Biochemist: The target is FlgA, the flagellar basal body P-ring formation protein from the Rhizobium/Agrobacterium group.

Target sequence: MRFRRMKSLAMAWFAAAGLSVMFAPAFSAGATGVDGTGMGTAVVPTEVIYPGDIIGSGQLEEVDVTNPNLSGDYARTIRDVTGRVSKRTLLPGRTISISALRQPFAVTRGSNARLVMSMGSMTITAAGTPLDDGAVGDSVRARNLDSGIIVNGTVLENGTIRVVSK

Starting minibinder: GSLEIEFDSSDILPILKNYRSFIEKNFGKKMIFKLSGNTLEIEAEAKNPKAFEELAKIFVSFFEQIGFKVEYEIKKNKLRLKFKR

Modelled complex:
């Protein structure tokens, strides 16, 4: 007798997180690395980027750093920024602080989420609603919709919440 | 309700792999897990009168961690876990 087997995690791990900048293939000759300046590159927006939106590579430009006094945690390559979310408004032509960026939320407060816990090879799932916003890897609270009981868990890819067993 | 429980019936003992010594000392080699609606039933030959009570505590503790209220009933060779709404 075979009970339902779920490859529940197989689909999730195949999802490529974020926008992959595969082959920025036609970055013309000007992109020969750090030749010429020795101070590397920085990333700037080409348009206003508002808080909460996922940042696309088409909204970004790498520029040579020409100011020897430029400091801080600014992003240096488009790869450092693409697929992330700004916590504040980013203005065209200005460097982007890494600390101004976060991962996109995978669960949001009040949404529907799956609560998941394993006992050995057995998988246990329930319907829940997050009480906190959370990106993948964040610890959040969630309400089990069957009982109303609040549990703690870790946000997984695809918006599932893994309940931590003691 | 929303509770879903999935396991491979060819693989029942790995469900309790963290309790292998307890299981081998307190139960026979056959353990049968059945799921019907809101009831998880575990059938096994107990080697002593406290075996199923200790097994019940293990399951109640795990299900409560994901937020389910669980009652249980022990009959000869069977543990039934019923999930309250």
């Amino acid at each position: 007798m075979r009970f339902r087997r779920m490859k529940s995690l197989a689909m999730a791990w195949f999802a490529a997180a974020g926008l992959s900048v595969m082959f920025a293939p036609a970055f013309s000759a000007g992109a020969t690395g750090v030749d010429g300046t020795g101070m590397g590159t920085a990333v700037v927006p080409t348009e206003v980027i508002y808080p909460g939106d996922i940042i696309g590579s088409g909204q970004l430009e790498e520029v040579d750093v020409t100011n020897p006094n430029l400091s801080g945690d600014y992003a240096r390559t488009i790869r450092d920024v693409t697929g992330r979310v700004s916590k504040r408004t980013l203005l065209p032509g200005r460097t982007i602080s890494i600390s101004a960026l976060r991962q996109p939320f995978a669960v949001t407060r009040g949404s529907n989420a799956r609560l998941v816990m394993s006992m050995g090879s057995m998988t246990i799932t329930a319907a829940g609603t997050p009480l906190d916003d959370g990106a993948v890897g964040d610890s959040v609270r969630a309400r089990n919709l069957d009982s109303g009981i609040i549990v703690n868990g870790t946000v997984l890819e695809n918006g599932t919440i893994r309940v931590v067993s003691k | 309700g929303s509770l879903e429980i999935e396991f491979d019936s060819s693989d029942i003992l790995p469900i309790l792999k963290n309790y292998r010594s307890f299981i081998e000392k307190n139960f026979g080699k056959k353990m049968i897990f059945k799921l019907s609606g809101n009831t998880l039933e575990i059938e096994a030959e107990a080697k002593n009168p406290k075996a199923f009570e200790e097994l019940a505590k293990i399951f109640v503790s795990f299900f409560e961690q994901i937020g389910f209220k669980v009652e249980y009933e022990i009959k000869k060779n069977k543990l039934r876990l019923k999930f309250k709404r």

Structural biologist: Every structure and effect here is a computer prediction, with no lab measurement behind it.

Biochemist: The first variant swaps binder F to W at position 59 and K to H at 69. F59 rests on target M119, and K69 on target I149. Is this a weaker binder?

Structural biologist: Yes, predicted to be far weaker, with no reliable complex. Tryptophan may crowd the methionine, or histidine may lack lysine's flexible reach.

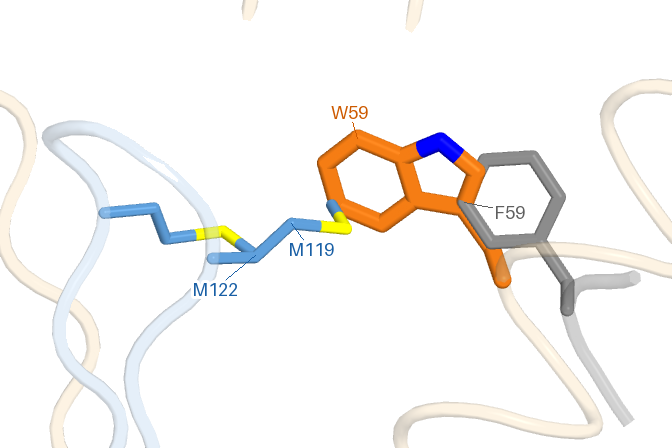
F to W at binder position 59 near target M119 and M122, with old side chains gray, new ones orange and target residues blue. In every panel, a dashed line is a polar contact in that particular model; only those that persist from model to model count as bonds in the text.

Biochemist: Would L to T at 3, D to K at 8 and I to V at 15 hurt? L3's backbone hydrogen-bonds to target D146, D8 has no steady partner, and I15 touches target M119 and M122.

Structural biologist: Yes, they're predicted to hurt badly, leaving the docking uncertain. Two swaps trim hydrophobic side chains, but none can be blamed individually.

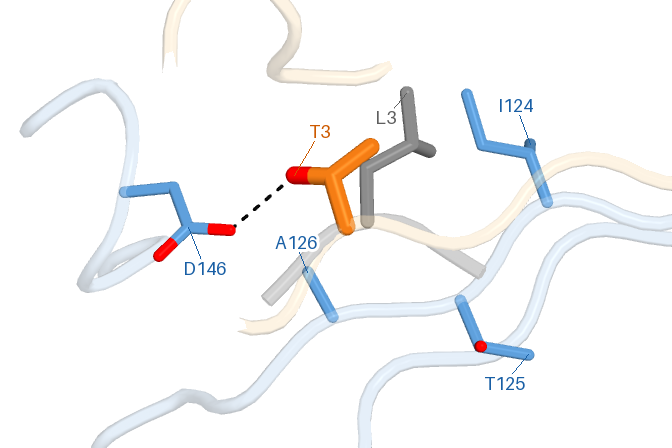
L to T at binder position 3, near target I124, T125, A126 and D146.

Biochemist: Take E to D at 4, D to N at 8 and I to F at 66. E4 pairs backbones with target T125, while I66 nestles among target L115, V116, M117, I124 and V163. Tighter or looser?

Structural biologist: Much looser, by prediction, with no settled placement. A rigid ring may not fit isoleucine's pocket, and aspartate tends to suit strands poorly.

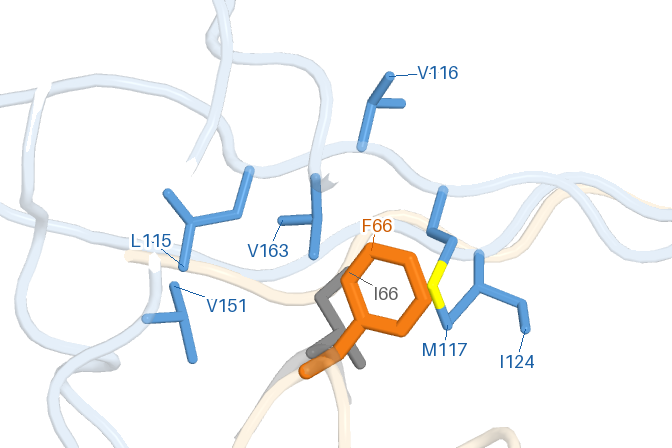
I to F at binder position 66, overlaid on the starting pose near target L115, M117, I124 and V163.

Biochemist: Do P to L at 14 and L to M at 16 weaken binding? P14 only grazes target G120 and S121, and L16 grazes target M119.

Structural biologist: The prediction is far weaker, without a trustworthy pose. Such faint contacts don't explain it; the binder's loop might change shape.

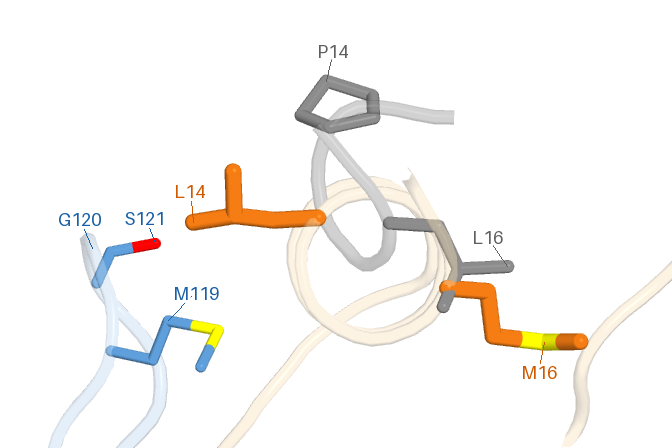
P to L at binder position 14 and L to M at 16, near target M119, G120 and S121.

Biochemist: Would I to M at 5, D to N at 11 and F to A at 62 do harm? On the target, I5 meets M122, D11 brushes S121, and F62 covers M117 and M119.

Structural biologist: Yes, severe harm is expected, and no convincing complex forms. Alanine may be too small to cover those methionines, though the other swaps could contribute.

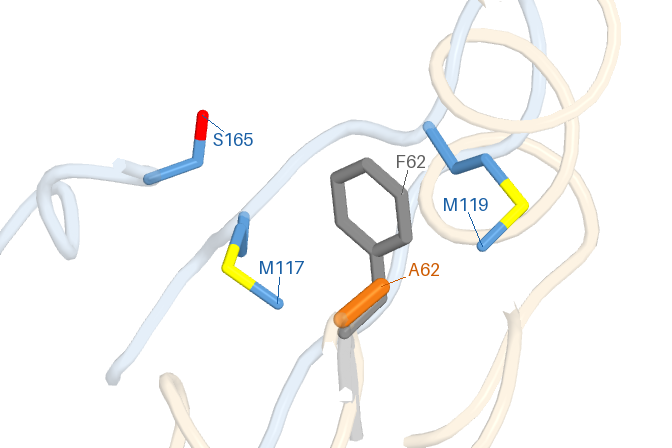
F to A at binder position 62, overlaid on the starting pose near target M117, M119 and S165.

Biochemist: How about P to Y at 14, F to S at 59 and F to L at 63? P14 skims the target's loop, and the phenylalanines contact target M119 and I124, respectively. Does the grip tighten or loosen?

Structural biologist: It loosens greatly in the model, which cannot place the binder firmly. Losing both rings probably strips hydrophobic surface from the binder's helix.

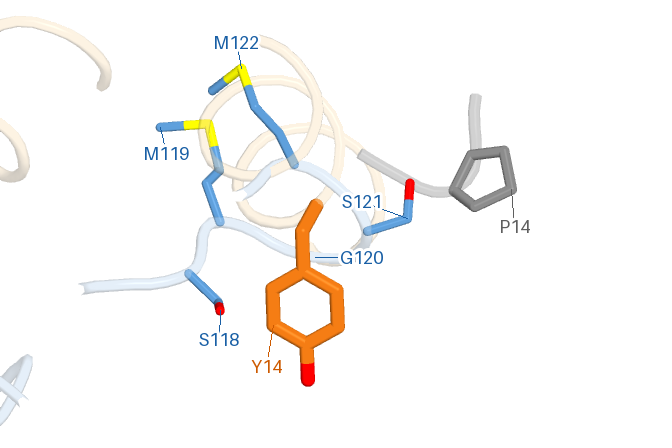
P to Y at binder position 14, overlaid on the starting pose near target M119, G120 and S121.

Biochemist: Do F to I at 68 and R to I at 85 make a weaker binder? F68 lies against target A126, N144 and D146, while R85 hardly reaches that aspartate.

Structural biologist: Yes, a much weaker one is predicted, with no dependable pose. Branched isoleucine may be a poor substitute for the flat ring, and a positive charge near target D146 also disappears.

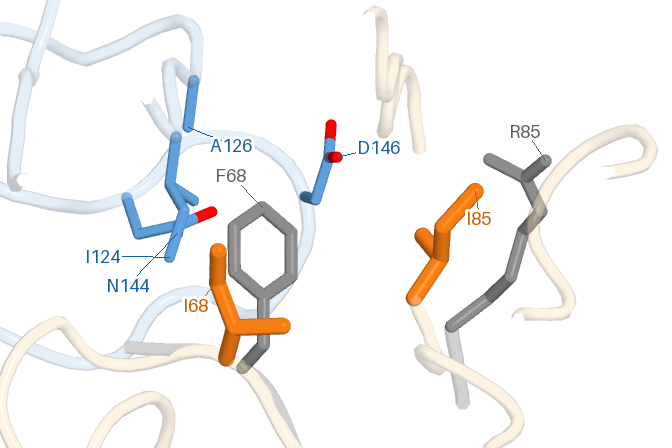
F to I at binder position 68 and R to I at 85, overlaid on the starting pose near target A126, N144 and D146.

Biochemist: Would G to Q at 1, L to F at 16 and F to L at 68 hurt? G1 and L16 lightly touch target D146 and M119, respectively, and F68 sits by target A126.

Structural biologist: They're predicted to hurt greatly, and the arrangement becomes unclear. Position 68 may need more than simple hydrophobicity, although this doesn't isolate it.

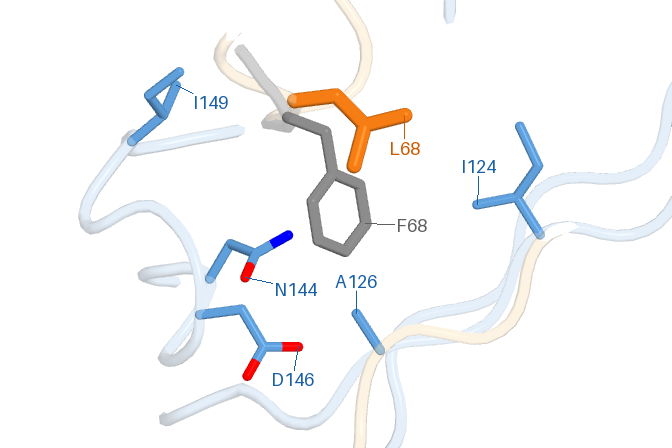
F to L at binder position 68, near target A126, N144 and D146.

Biochemist: Consider E to T at 4, F to M at 7 and F to N at 68. Their target partners include T125's backbone, M122 and A126, in that order. Tighter or looser?

Structural biologist: Far looser, as modelled, with no credible docking. Threonine usually suits strands, so I suspect the two lost aromatic rings more.

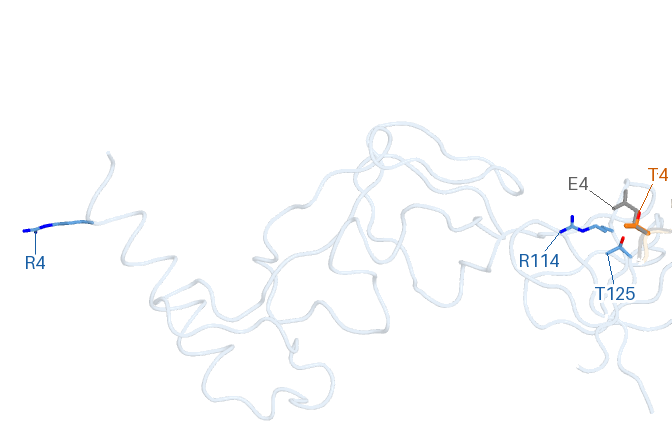
E to T at binder position 4, near the target's R4, R114 and T125.

Biochemist: Do E to R at 4 and P to E at 14 weaken it? E4 pairs with target T125's backbone, and P14 just brushes target G120 and S121.

Structural biologist: Not weaker; predicted to be stronger, in fact, so this becomes the current lead. Binder R4 keeps the strand pairing. Binder E14 and D8 gain backbone hydrogen bonds with target S121, and binder K17 reaches target G120.

Replacing proline frees a backbone NH and may let the loop settle. But leucine and tyrosine free it too, and those variants fared badly, so glutamate itself or the accompanying arginine may matter.

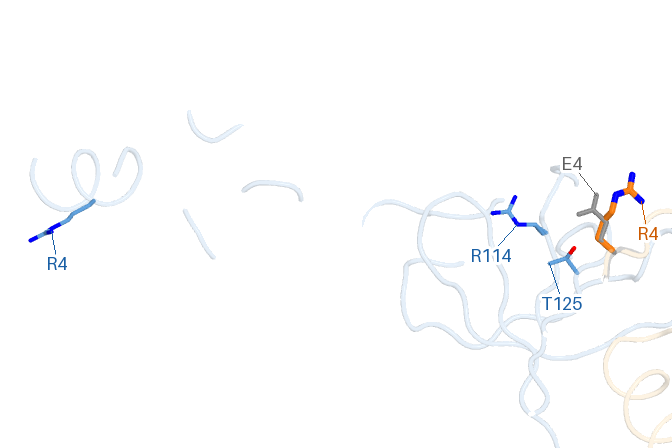
E to R at binder position 4, near the target's R4, R114 and T125.

Biochemist: On that lead, would L to F at 3, R to Y at 4 and I to E at 5 hurt? L3 grazes target I124, T125 and D146, R4 pairs with target T125, and I5 touches target M122.

Structural biologist: Yes, heavily, says the prediction, which loses any clear pose. Glutamate puts a charge against methionine, likely a costly mismatch.

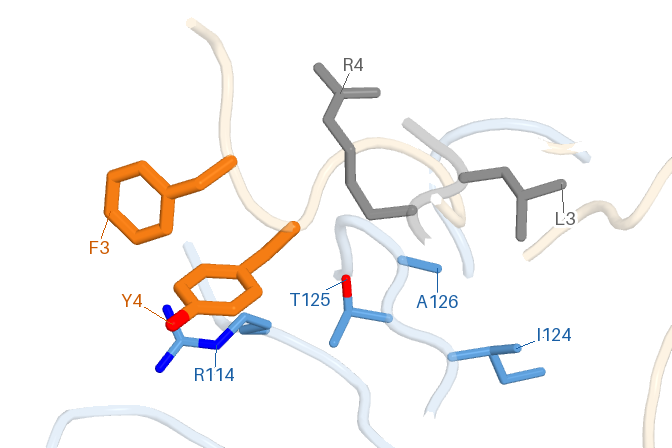
L to F at binder position 3 and R to Y at 4, overlaid on the lead's pose near target R114, I124, T125 and A126.

Biochemist: Next come E to G at 6, Q to M at 65 and F to L at 68. E6 pairs backbones with target T123, Q65 hydrogen-bonds to target K166's backbone, and F68 contacts target A126 and D146. Which way does the grip go?

Structural biologist: It's predicted to loosen sharply, with no well-defined complex. Glycine may destabilize the strand, methionine lacks glutamine's hydrogen-bonding amide, and the ring goes again.

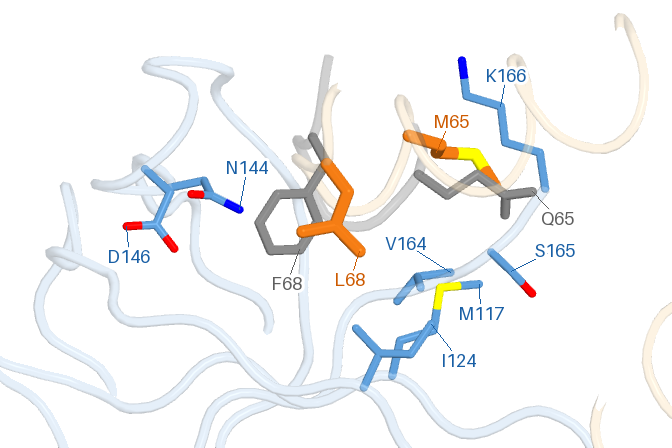
Q to M at binder position 65 and F to L at 68, near target M117, D146, S165 and K166.

Biochemist: Is it weaker with K to I at 17 and Q to K at 65? K17 touches target G120, while Q65 lies against target M117 and S165 and bonds to target K166.

Structural biologist: Yes, far weaker in the prediction, and its position is unresolved. Glutamine's amide may again be missed, and the new lysine could repel target K166.

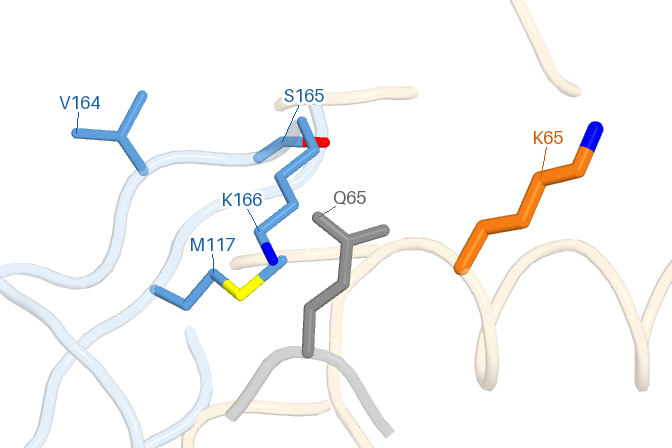
Q to K at binder position 65, overlaid on the lead's pose near target M117, S165 and K166.

Biochemist: Would D to N at 8 and I to Y at 66 hurt? D8 bonds to target S121's backbone, and I66 fills the hydrophobic pocket while its backbone bonds to target N144.

Structural biologist: Yes, the predicted damage is large. Binder Y66 lies against target M117, V163, V164 and S165, losing target L115, V116, I124 and the N144 bond. Binder N8 scarcely reaches target S121. Binder F68 gains target M117 and I124, but binder K17, F62 and Q65 each lose a contact. As with phenylalanine, the ring at 66 seems too bulky.

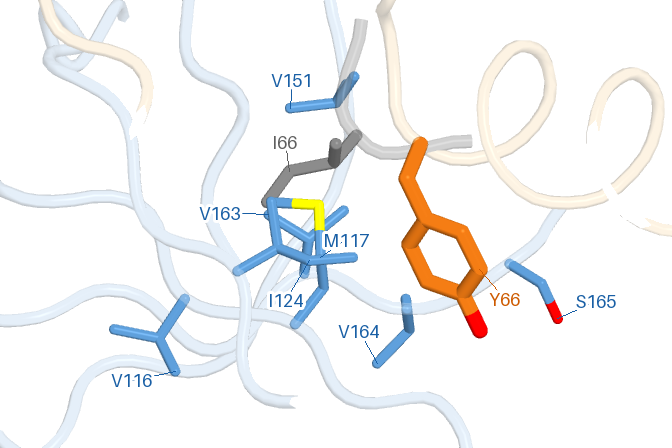
I to Y at binder position 66, near target V116, M117, I124 and V163.

Biochemist: What about D to K at 8, F to V at 62 and K to I at 69? On the target, D8 bonds to S121, F62 spans M117, S118, M119, M122 and I124, and K69 touches S147 and I149. Tighter or looser?

Structural biologist: Tighter, by prediction, making this the current lead. Binder K8 and I69 keep their predecessors' contacts, while binder V62 retains only target M117 and M119. Binder Y19 gains target M119, and binder K17 leaves target G120.

Isoleucine may suit its strand and target I149 better, and valine may preserve cover that alanine could not. No single swap earns the credit; lysine at 8 also appeared in a much poorer variant.

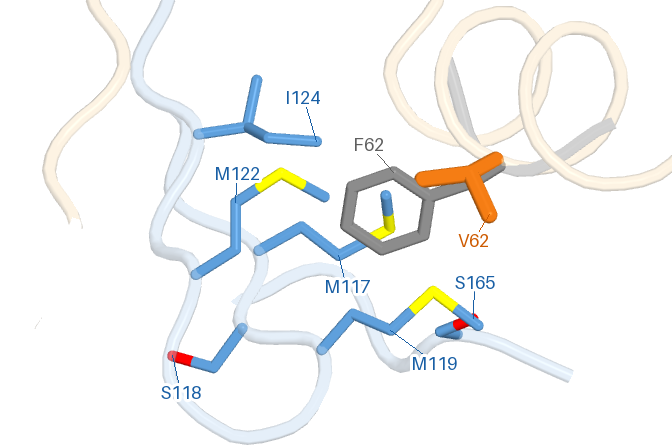
F to V at binder position 62, near target M117, M119, M122 and I124.

Biochemist: Do G to S at 1 and I to V at 15 weaken that lead? G1 skims target D146, and I15 rests on target M122.

Structural biologist: Not weaker, just about equivalent in the model, so the lead stays. Binder S1 hydrogen-bonds to target D146, and binder V15 keeps target M122 while adding a backbone bond to target S121. Binder K17 regains target G120, and binder F59 replaces Y19 on target M119. Extra hydrogen bonds may bring little when they merely displace water.

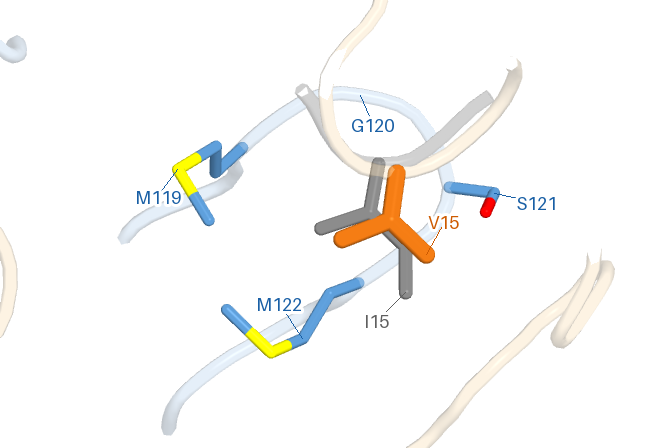
I to V at binder position 15, near target M119, S121 and M122.

Biochemist: Would E to H at 6 and S to R at 9 hurt? Their backbones hydrogen-bond to target T123 and S121, respectively.

Structural biologist: Yes, a steep loss is predicted, with no secure docking. Backbone contacts alone don't explain it, though arginine might crowd the loop.

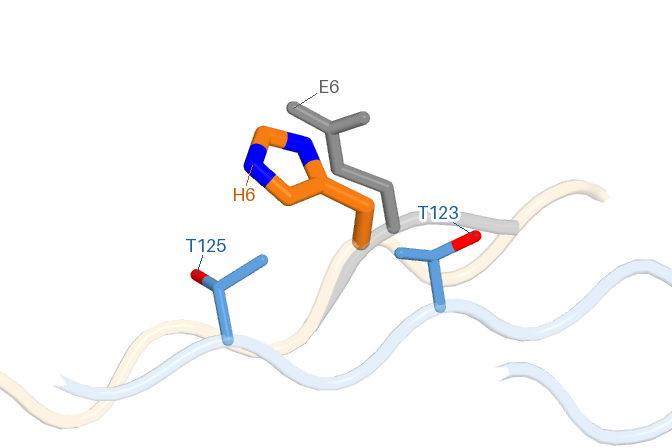
E to H at binder position 6, near target T123 and T125.

Biochemist: Which design comes out best, and what does this target want?

Structural biologist: The one carrying R4, K8, E14, V62 and I69, predicted to bind far better than the start: GSLRIEFKSSDILEILKNYRSFIEKNFGKKMIFKLSGNTLEIEAEAKNPKAFEELAKIFVSVFEQIGFIVEYEIKKNKLRLKFKR

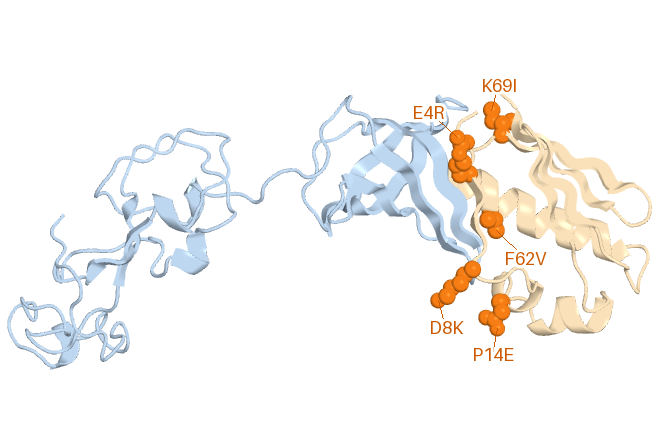
The final complex, with the target pale blue, the binder pale orange and side chains changed from the start as orange spheres.

Structural biologist: The predictions favor a binder strand pairing through positions 4 and 6 with target T125 and T123, flanked by S2 bonding to target A127 and D146, and by backbone bonds from 8, 9 and 14 to target S121. The favored side chains are arginine at 4, lysine at 8 and glutamate at 6 and 14.

They also favor hydrophobic cover for target M117, M119, M122 and I124, from binder positions 5, 7, 15, 16, 19, 59, 62 and 63, with valine sufficient at 15 and 62. The pocket suits isoleucine at 66, alongside glutamine's amide at 65, glycine at 67 bonding to target N144 and S147, phenylalanine at 68 and isoleucine at 69.

They argue against rings at 66, losing the ring at 68 or the amide at 65, charge at 5, glycine at 6, and tiny side chains at 59 or 62. Since these swaps all came in combinations, each individual preference remains an inference.